A binder at this site on serine/threonine-protein phosphatase 4 regulatory subunit 3 faces a mixed surface: strands that present aromatic and aliphatic side chains beside hydroxyls and charges. It must bury the former without leaving the latter short of partners.

Target sequence: MSDTRRRVKVYTLNEDRQWDDRGTGHVSSTFVERLKGISLLVRAESDGSLLLESKISPNTAYQKQQDTLIVWSEADNYDLALSFQEKAGCDEIWEKICQVNWSRVGIFCFCCFVSLCWSTGLSPLRI

Starting nanobody: DVQLQASGGGSVQAGGSLRLSCVASQNISSFLSLGWYRQVPGSQRERVALIQFGSLIYAGSVEGRFTISRDNAKNSIYLQMNNLKPEDSAVYYCRAESFDSYWGQGTQVTVSS

Modelled complex:
């Protein structure tokens, strides 16, 4: 099955400040009962093992870089990145992160929308 | 398929300088990691200098002597090597990574005492 839109490499930042490739897999977002929230999961292509299980959190600063990279930290010294094969897949996961966090922080979550308004000078009230 | 063409190697006396170039057949602005590796016969290929996720990373043995750079308009990456030592002698390979990795053919650097 050629599901390249969901295909990602998982990277973790090591203590030498180099990003380690932890493997290639397919990303999804789903509710995880144990974590009590919508979470990002990556299952390895090689053996189906779980490369990533990370609850989407409003306390986490997610960044989208270079159209195909999502980067964040889960703890002080645990930086993570998802490198997407396709921009469309990166955009879909990014939109999901924004949607989940917007819902949990209410009208103050503008990760996609407020950034556009401020960069273009548009008033939030007119949108 | 991305093709990488490495050049600029040669022979130089210790203390000298060389500048390596690597030209990509396609736009390099979207690569997440660009860099140089080197290998001596009988050893594993080792990292020398990287531009990785926007950060510059150097092997300890070359820090302060080597400078990696890129020119997106020319689809090129460079390695300026100053104060060369005999232990820098190796075949130098450029590498570009987006989702897949691509390697250049290598260029020989020989530093004599």
């Amino acid at each position: 099955m050629s599901d390249t839109r969901r295909r990602v490499k998982v990277y973790t930042l090591n203590e030498d400040r180099q990003w380690d490739d932890r493997g290639t897999g397919h990303v999804s977002s789903t509710f995880v009962e144990r974590l009590k929230g919508i979470s990002l999961l990556v299952r390895a292509e090689s053996d189906g093992s779980l490369l990533l299980e990370s609850k989407i959190s409003p306390n986490t600063a997610y960044q989208k870089q270079q159209d195909t990279l999502i980067v964040w930290s889960e703890a002080d010294n645990y930086d993570l990145a998802l490198s997407f094969q396709e921009k469309a897949g990166c955009d879909e996961i990014w939109e999901k992160i924004c949607q989940v966090n917007w819902s949990r922080v209410g009208i103050f979550c503008f990760c996609c929308f407020v950034s556009l308004c401020w960069s273009t000078g548009l008033s939030p009230l007119r949108i | 398929d991305v093709q990488l063409q490495a050049s600029g190697g040669g022979s130089v006396q210790a203390g000298g300088s060389l500048r390596l170039s690597c030209v990509a057949s396609q736009n390099i602005s979207s690569f997440l990691s660009l860099g140089w590796y080197r290998q001596v016969p009988g050893s594993q290929r080792e990292r020398v200098a990287l531009i990785q996720f926007g950060s510059l990373i150097y092997a300890g043995s070359v820090e302060g002597r080597f400078t990696i750079s890129r020119d997106n308009a020319k689809n090129s990456i460079y390695l300026q090597m100053n104060n060369l030592k005999p232990e820098d002698s190796a075949v130098y390979y450029c590498r570009a990574e987006s989702f897949d990795s691509y390697w250049g053919q290598g260029t020989q650097v020989t530093v004599s005492s």

Numbering is sequential along each chain, not by an antibody scheme. All structures and outcomes were computed rather than measured, with effects on binding predicted from modelled interfaces.

Initially, binder Leu32 in CDR1 lay against target Leu69. In CDR2, Gln52 and Phe53 gathered around target Trp19, while Phe99 in CDR3 covered the patch around target Val8 and Phe84. Each candidate was made from the parent, the best design so far.

## Candidate 1

Ser55Leu in CDR2 scored below the parent. Serine had made no steady target contact, and the variant could not be placed reliably, so contacts did not explain the loss.

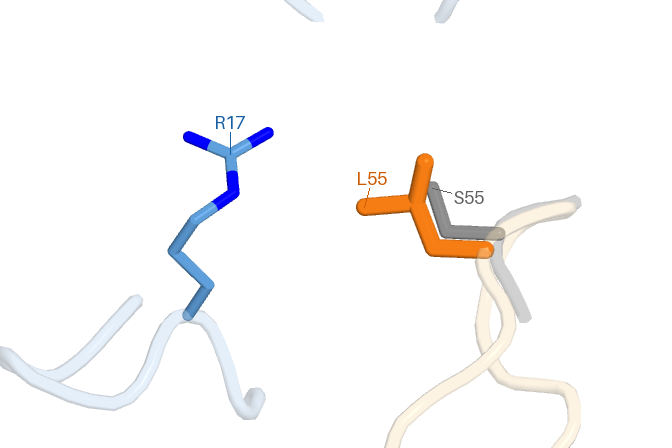
Ser55Leu is shown near target Arg17, with the old side chain gray, the new one orange and the target blue. In every panel, a dashed line is a polar contact in that particular model; the text counts only contacts that most of the models share.

## Candidate 2

Phe53Ser+Phe99Tyr was predicted to be deleterious. Binder Phe53 had rested on target Tyr11, Trp19, Leu69 and Ala81, which serine could hardly cover. However, the new pose was uncertain and neither edit was isolated.

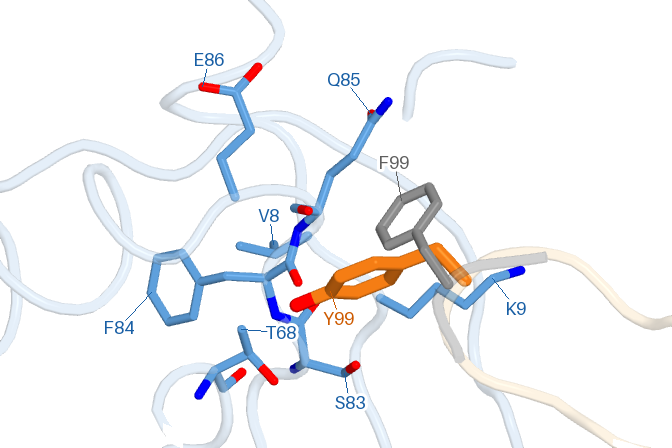
Phe99Tyr is overlaid on the parent's pose near target Val8, Lys9 and Phe84.

## Candidate 3

Leu32Gln+Gln52Leu+Phe53Val+Phe99Lys scored below the parent, with no dependable pose. The edits shrank or made polar a hydrophobic contact residue in every CDR, plausibly costing packing.

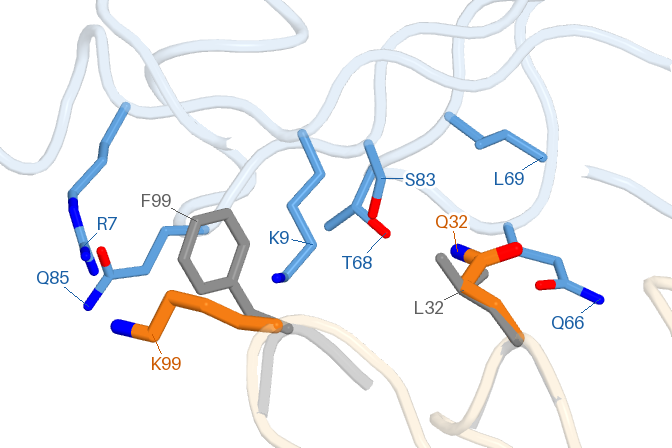
Phe99Lys and Leu32Gln are overlaid on the parent's pose near target Arg7, Lys9 and Leu69.

## Candidate 4

The prediction for Phe99Glu was deleterious. The ring had contacted target Arg7, Val8, Lys9, Thr24, Phe84 and Gln85. No trustworthy pose emerged, but nearby positive charges apparently could not compensate for losing that packing.

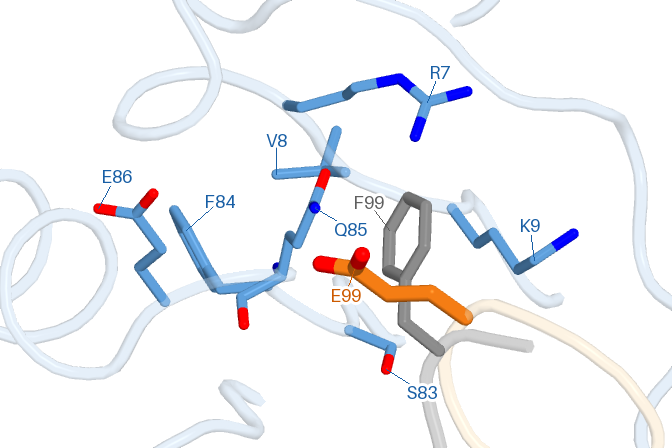
Phe99Glu is overlaid on the parent's pose beside target Arg7, Lys9 and Phe84.

## Candidate 5

Leu32Asp+Leu56Ile scored far above the parent, and both edits were carried forward. Where leucine had touched target Leu69, Asp32 hydrogen-bonded to target Tyr11 and Ser83 and lay against the tyrosine. Hydroxyls make good partners for a carboxylate, and binder position 56 had no steady contact before or after, so Asp32 was the likelier contributor, though never tested alone.

The pose also shifted. Binder Glu97 gave up its bond to target Tyr11, binder Leu50 reached target Gln18, and the backbone of binder Ser98 bonded to target Lys9.

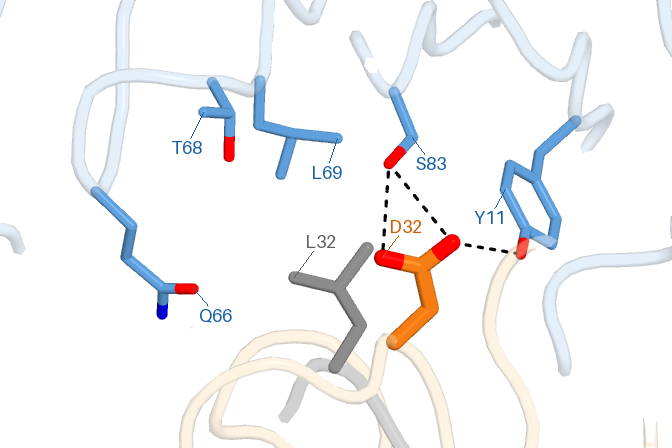
Leu32Asp is shown with target Tyr11, Leu69 and Ser83.

## Candidate 6

Phe53Tyr was predicted to be strongly deleterious, and its pose was unresolved. Phenylalanine had sat against target Tyr11, Trp19 and Leu69, where an added hydroxyl may have lacked room or a partner.

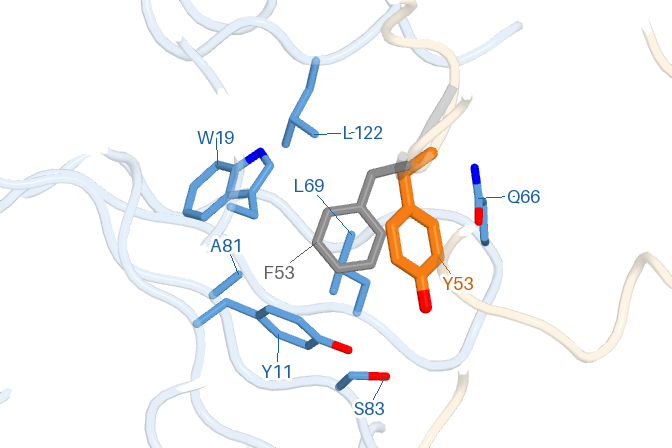
Phe53Tyr is overlaid on the parent's pose among target Tyr11, Trp19 and Leu69.

## Candidate 7

With Gln52Ser, the design scored far below the parent. Glutamine had leaned on target Trp19 and hydrogen-bonded to its backbone. Serine was probably too short for either role, although no reliable pose confirmed this.

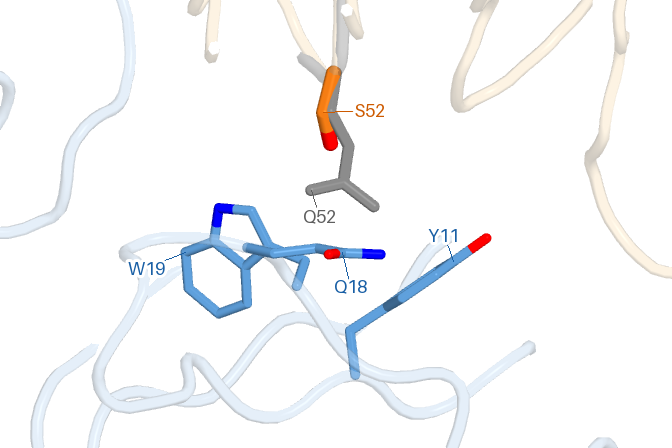
Gln52Ser is overlaid on the parent's pose near target Tyr11, Gln18 and Trp19.

## Candidate 8

Phe53Leu was predicted to be beneficial and entered the parent. Leucine kept contact with target Tyr11 and Trp19 while exchanging Leu69 for Leu125. As the pose shifted, binder Ser55 met target Gln18 and bonded to the Trp19 backbone, while binder Arg47 and Leu50 released Gln18. A smaller, still hydrophobic side chain may have let CDR2 settle better.

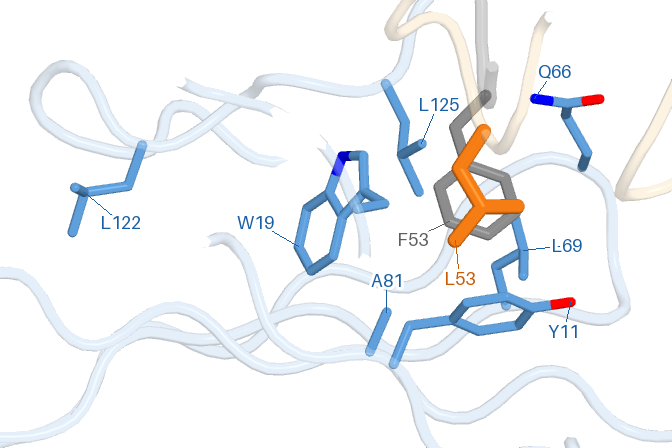
Phe53Leu is shown with target Tyr11, Trp19, Leu69 and Leu125.

## Candidate 9

Gly54Ile scored far below the parent. Glycine had made no steady contact, and isoleucine only grazed target Trp19 and Gln65. The pose moved, separating binder Leu53 from target Leu125 and binder Ser55 from target Gln18. The loop may depend on glycine's small size or backbone freedom.

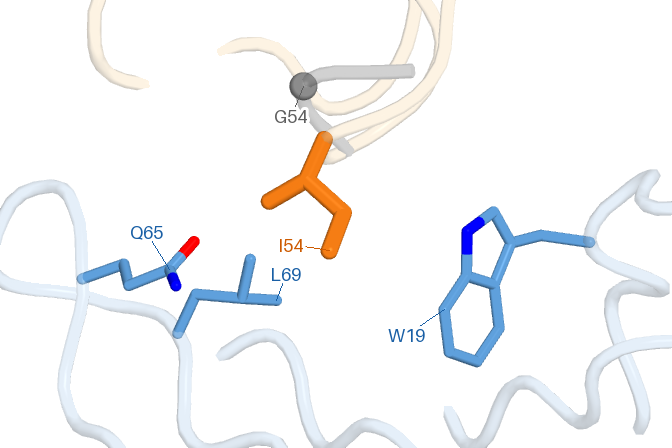
Gly54Ile is shown near target Trp19 and Gln65, with the parent overlaid on the new pose.

## Candidate 10

For Leu53Asp, the prediction was strongly deleterious. No firm pose emerged, but putting a charge where leucine had met target Tyr11, Trp19 and Leu125 would likely sacrifice packing and incur a desolvation cost.

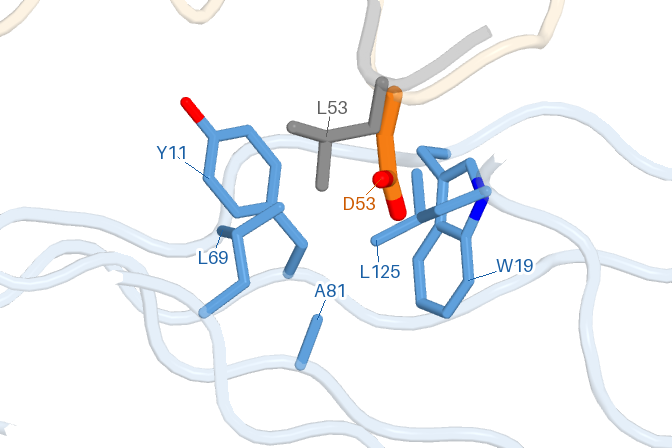
Leu53Asp is overlaid on the parent's pose among target Tyr11, Trp19 and Leu125.

## Candidate 11

Asp32Gln+Leu53Tyr scored far below the parent and left the placement uncertain. It removed both the carboxylate bonded to target Tyr11 and Ser83 and the leucine against target Trp19. Either loss could have mattered.

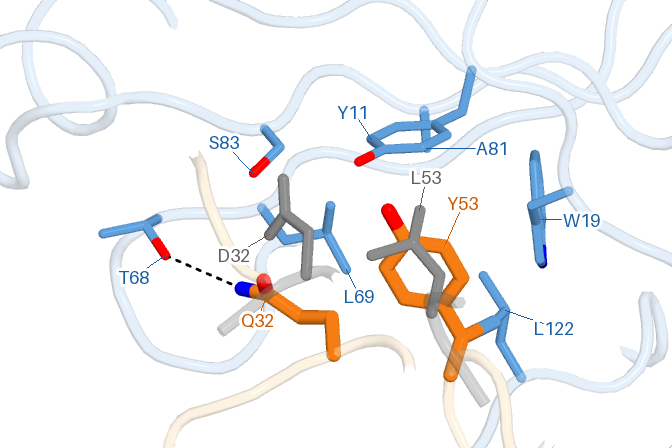
Leu53Tyr and Asp32Gln are shown with target Tyr11, Trp19 and Ser83.

## Candidate 12

Gln52Leu+Ser55Leu+Ile57Ser+Ser98Lys scored above the parent and replaced it. Both new leucines lay against target Trp19. Their predecessors' hydrogen bonds to its backbone disappeared, but the backbone of binder Leu53 gained a bond to that tryptophan. Binder Ser57 retained little of isoleucine's contact with target Gln18.

In CDR3, where serine had only brushed target Lys9, Lys98 reached target Thr68 and Ser83 with hydrogen bonds. Hydrophobic burial and these new bonds may both have helped, but no edit was isolated. Ser55Leu had been predicted to be deleterious alone, suggesting that context mattered or that its companions outweighed it.

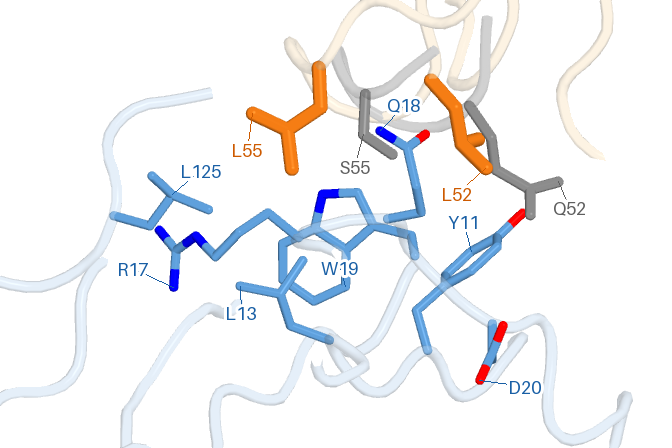
Gln52Leu and Ser55Leu are shown with target Tyr11, Gln18 and Trp19.

## Candidate 13

Phe99Tyr was predicted to be deleterious. Tyrosine kept most of the ring's packing and added hydrogen bonds to the backbone of target Arg7, Val8, Lys9 and Ser83. However, binder Lys98 lost its bond to target Ser83 and its packing against Thr68, and binder Leu53 left target Ile127. Those losses, or the cost of burying a hydroxyl, may have outweighed the gains.

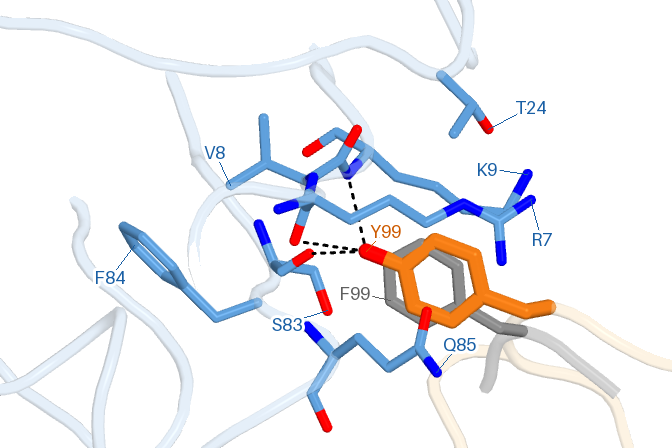
Phe99Tyr is shown with target Arg7, Val8, Lys9 and Ser83.

## Candidate 14

Gly54Gln+Leu55Phe scored far below the parent. Binder Phe55 extended beyond target Trp19 to Leu13 and Arg17, while binder Gln54 merely skimmed target Gln65. Binder Leu53 and Lys98 lost packing against target Ile127 and Thr68, respectively, suggesting that added bulk disturbed the fit.

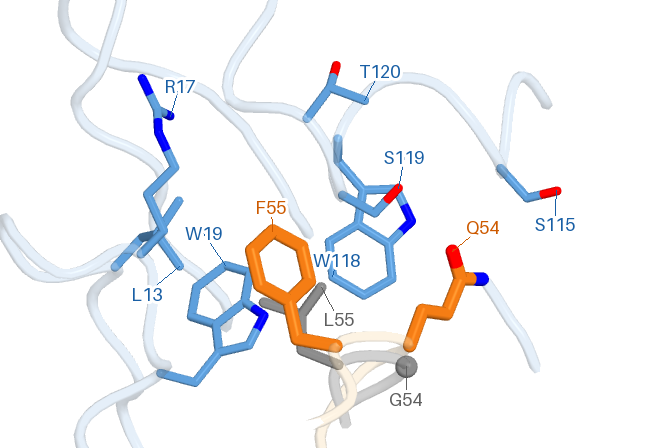
Leu55Phe and Gly54Gln are shown with target Leu13, Arg17 and Trp19.

## Candidate 15

Leu52Gln+Phe99Tyr was predicted to be strongly deleterious. Binder Gln52 kept target Trp19 but lost Tyr11, and binder Leu53 lost its backbone bond. Binder Tyr99 bonded to the backbone of target Ser83 and Gln85 but left Val8 and Phe84. The drop exceeded that for Phe99Tyr alone, arguing for leucine at 52 in this setting.

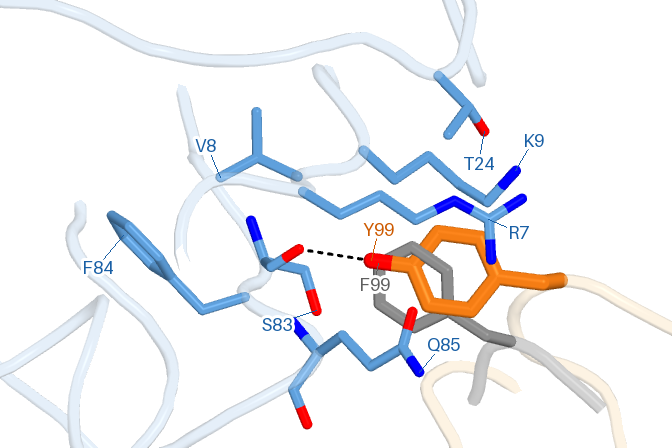
Phe99Tyr is shown with target Val8, Ser83, Phe84 and Gln85.

## Candidate 16

Ser29Asp+Asp32Ser+Gly54Asn+Phe99Ile scored far below the parent. Binder position 29 stayed peripheral, Ser32 bonded to target Tyr11 instead of Ser83, and binder Asn54 bonded to target Trp19. Isoleucine retained most of the ring's contacts.

Binder Asp100 gained a salt bridge to target Arg7, but binder Glu97 approached the like-charged target Asp21. Binder Leu53 and Lys98 also lost bonds to target Trp19 and Thr68, respectively. These costs may have dominated.

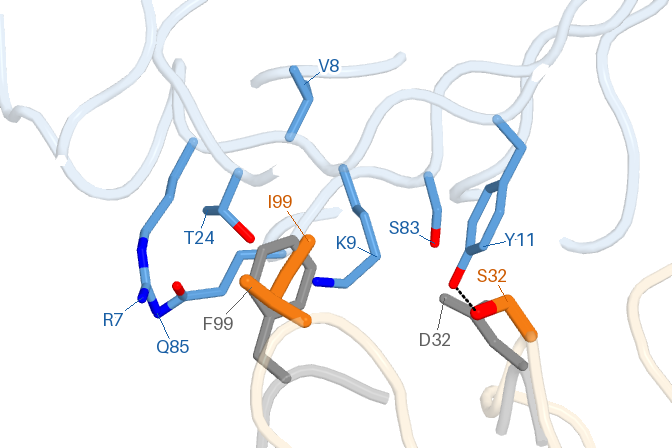
Phe99Ile and Asp32Ser are shown with target Arg7, Lys9, Tyr11 and Ser83.

## Candidate 17

The prediction for Ser29Asn+Asp32Leu+Leu53Phe+Leu55Arg was strongly deleterious. Binder Asn29 made no steady contact, Leu32 lacked the bond to target Ser83, and binder Phe53 retained only target Leu69. Binder Arg55 traded packing against target Trp19 for a probably repulsive approach to Arg17, and binder Lys98 lost its contacts. Blame could not be assigned to one edit.

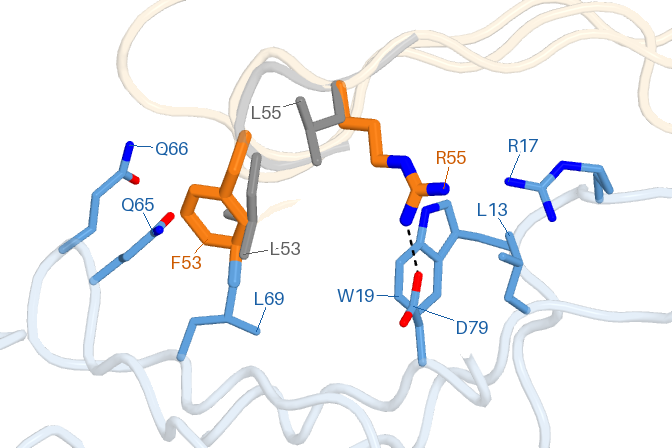
Leu53Phe and Leu55Arg are shown near target Arg17, Trp19 and Leu69, with the parent overlaid on the new pose.

## The resulting design

Candidate 12 was the best overall, scoring far above the start with a confidently predicted interface. It carried Leu32Asp+Gln52Leu+Phe53Leu+Ser55Leu+Leu56Ile+Ile57Ser+Ser98Lys.

Final sequence: DVQLQASGGGSVQAGGSLRLSCVASQNISSFDSLGWYRQVPGSQRERVALILLGLISYAGSVEGRFTISRDNAKNSIYLQMNNLKPEDSAVYYCRAEKFDSYWGQGTQVTVSS

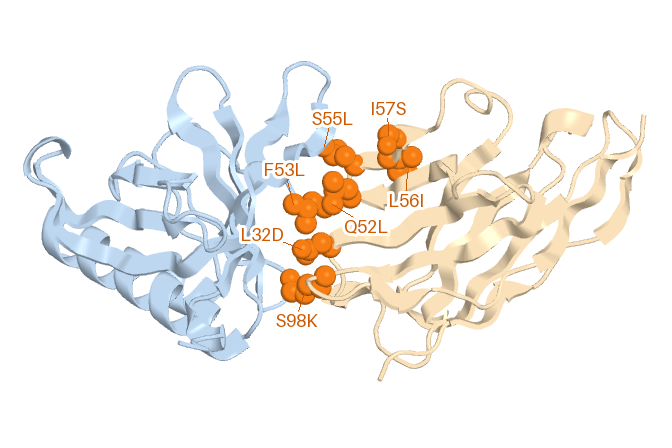
The final complex is shown with the target pale blue, the binder pale orange and side chains changed from the start as orange spheres.

The predictions favored hydrophobic packing from CDR2 and CDR3, supported by hydrogen bonds. Binder leucines at 52, 53 and 55 covered the area around target Trp19 and Tyr11, with the clearest evidence for Leu53. Binder Phe99 covered the patch around target Val8 and Phe84. Binder Asp32 and Lys98 supplied partners for target Ser83, with the lysine also reaching Thr68, although both arrived alongside other edits.

The predictions disfavored tyrosine or an acid at binder positions 53 and 99, serine at 52, and possibly a positive charge at 55 beside target Arg17. They favored keeping glycine at 54 and preserving the nonpolar contacts, even when an edit offered additional hydrogen bonds.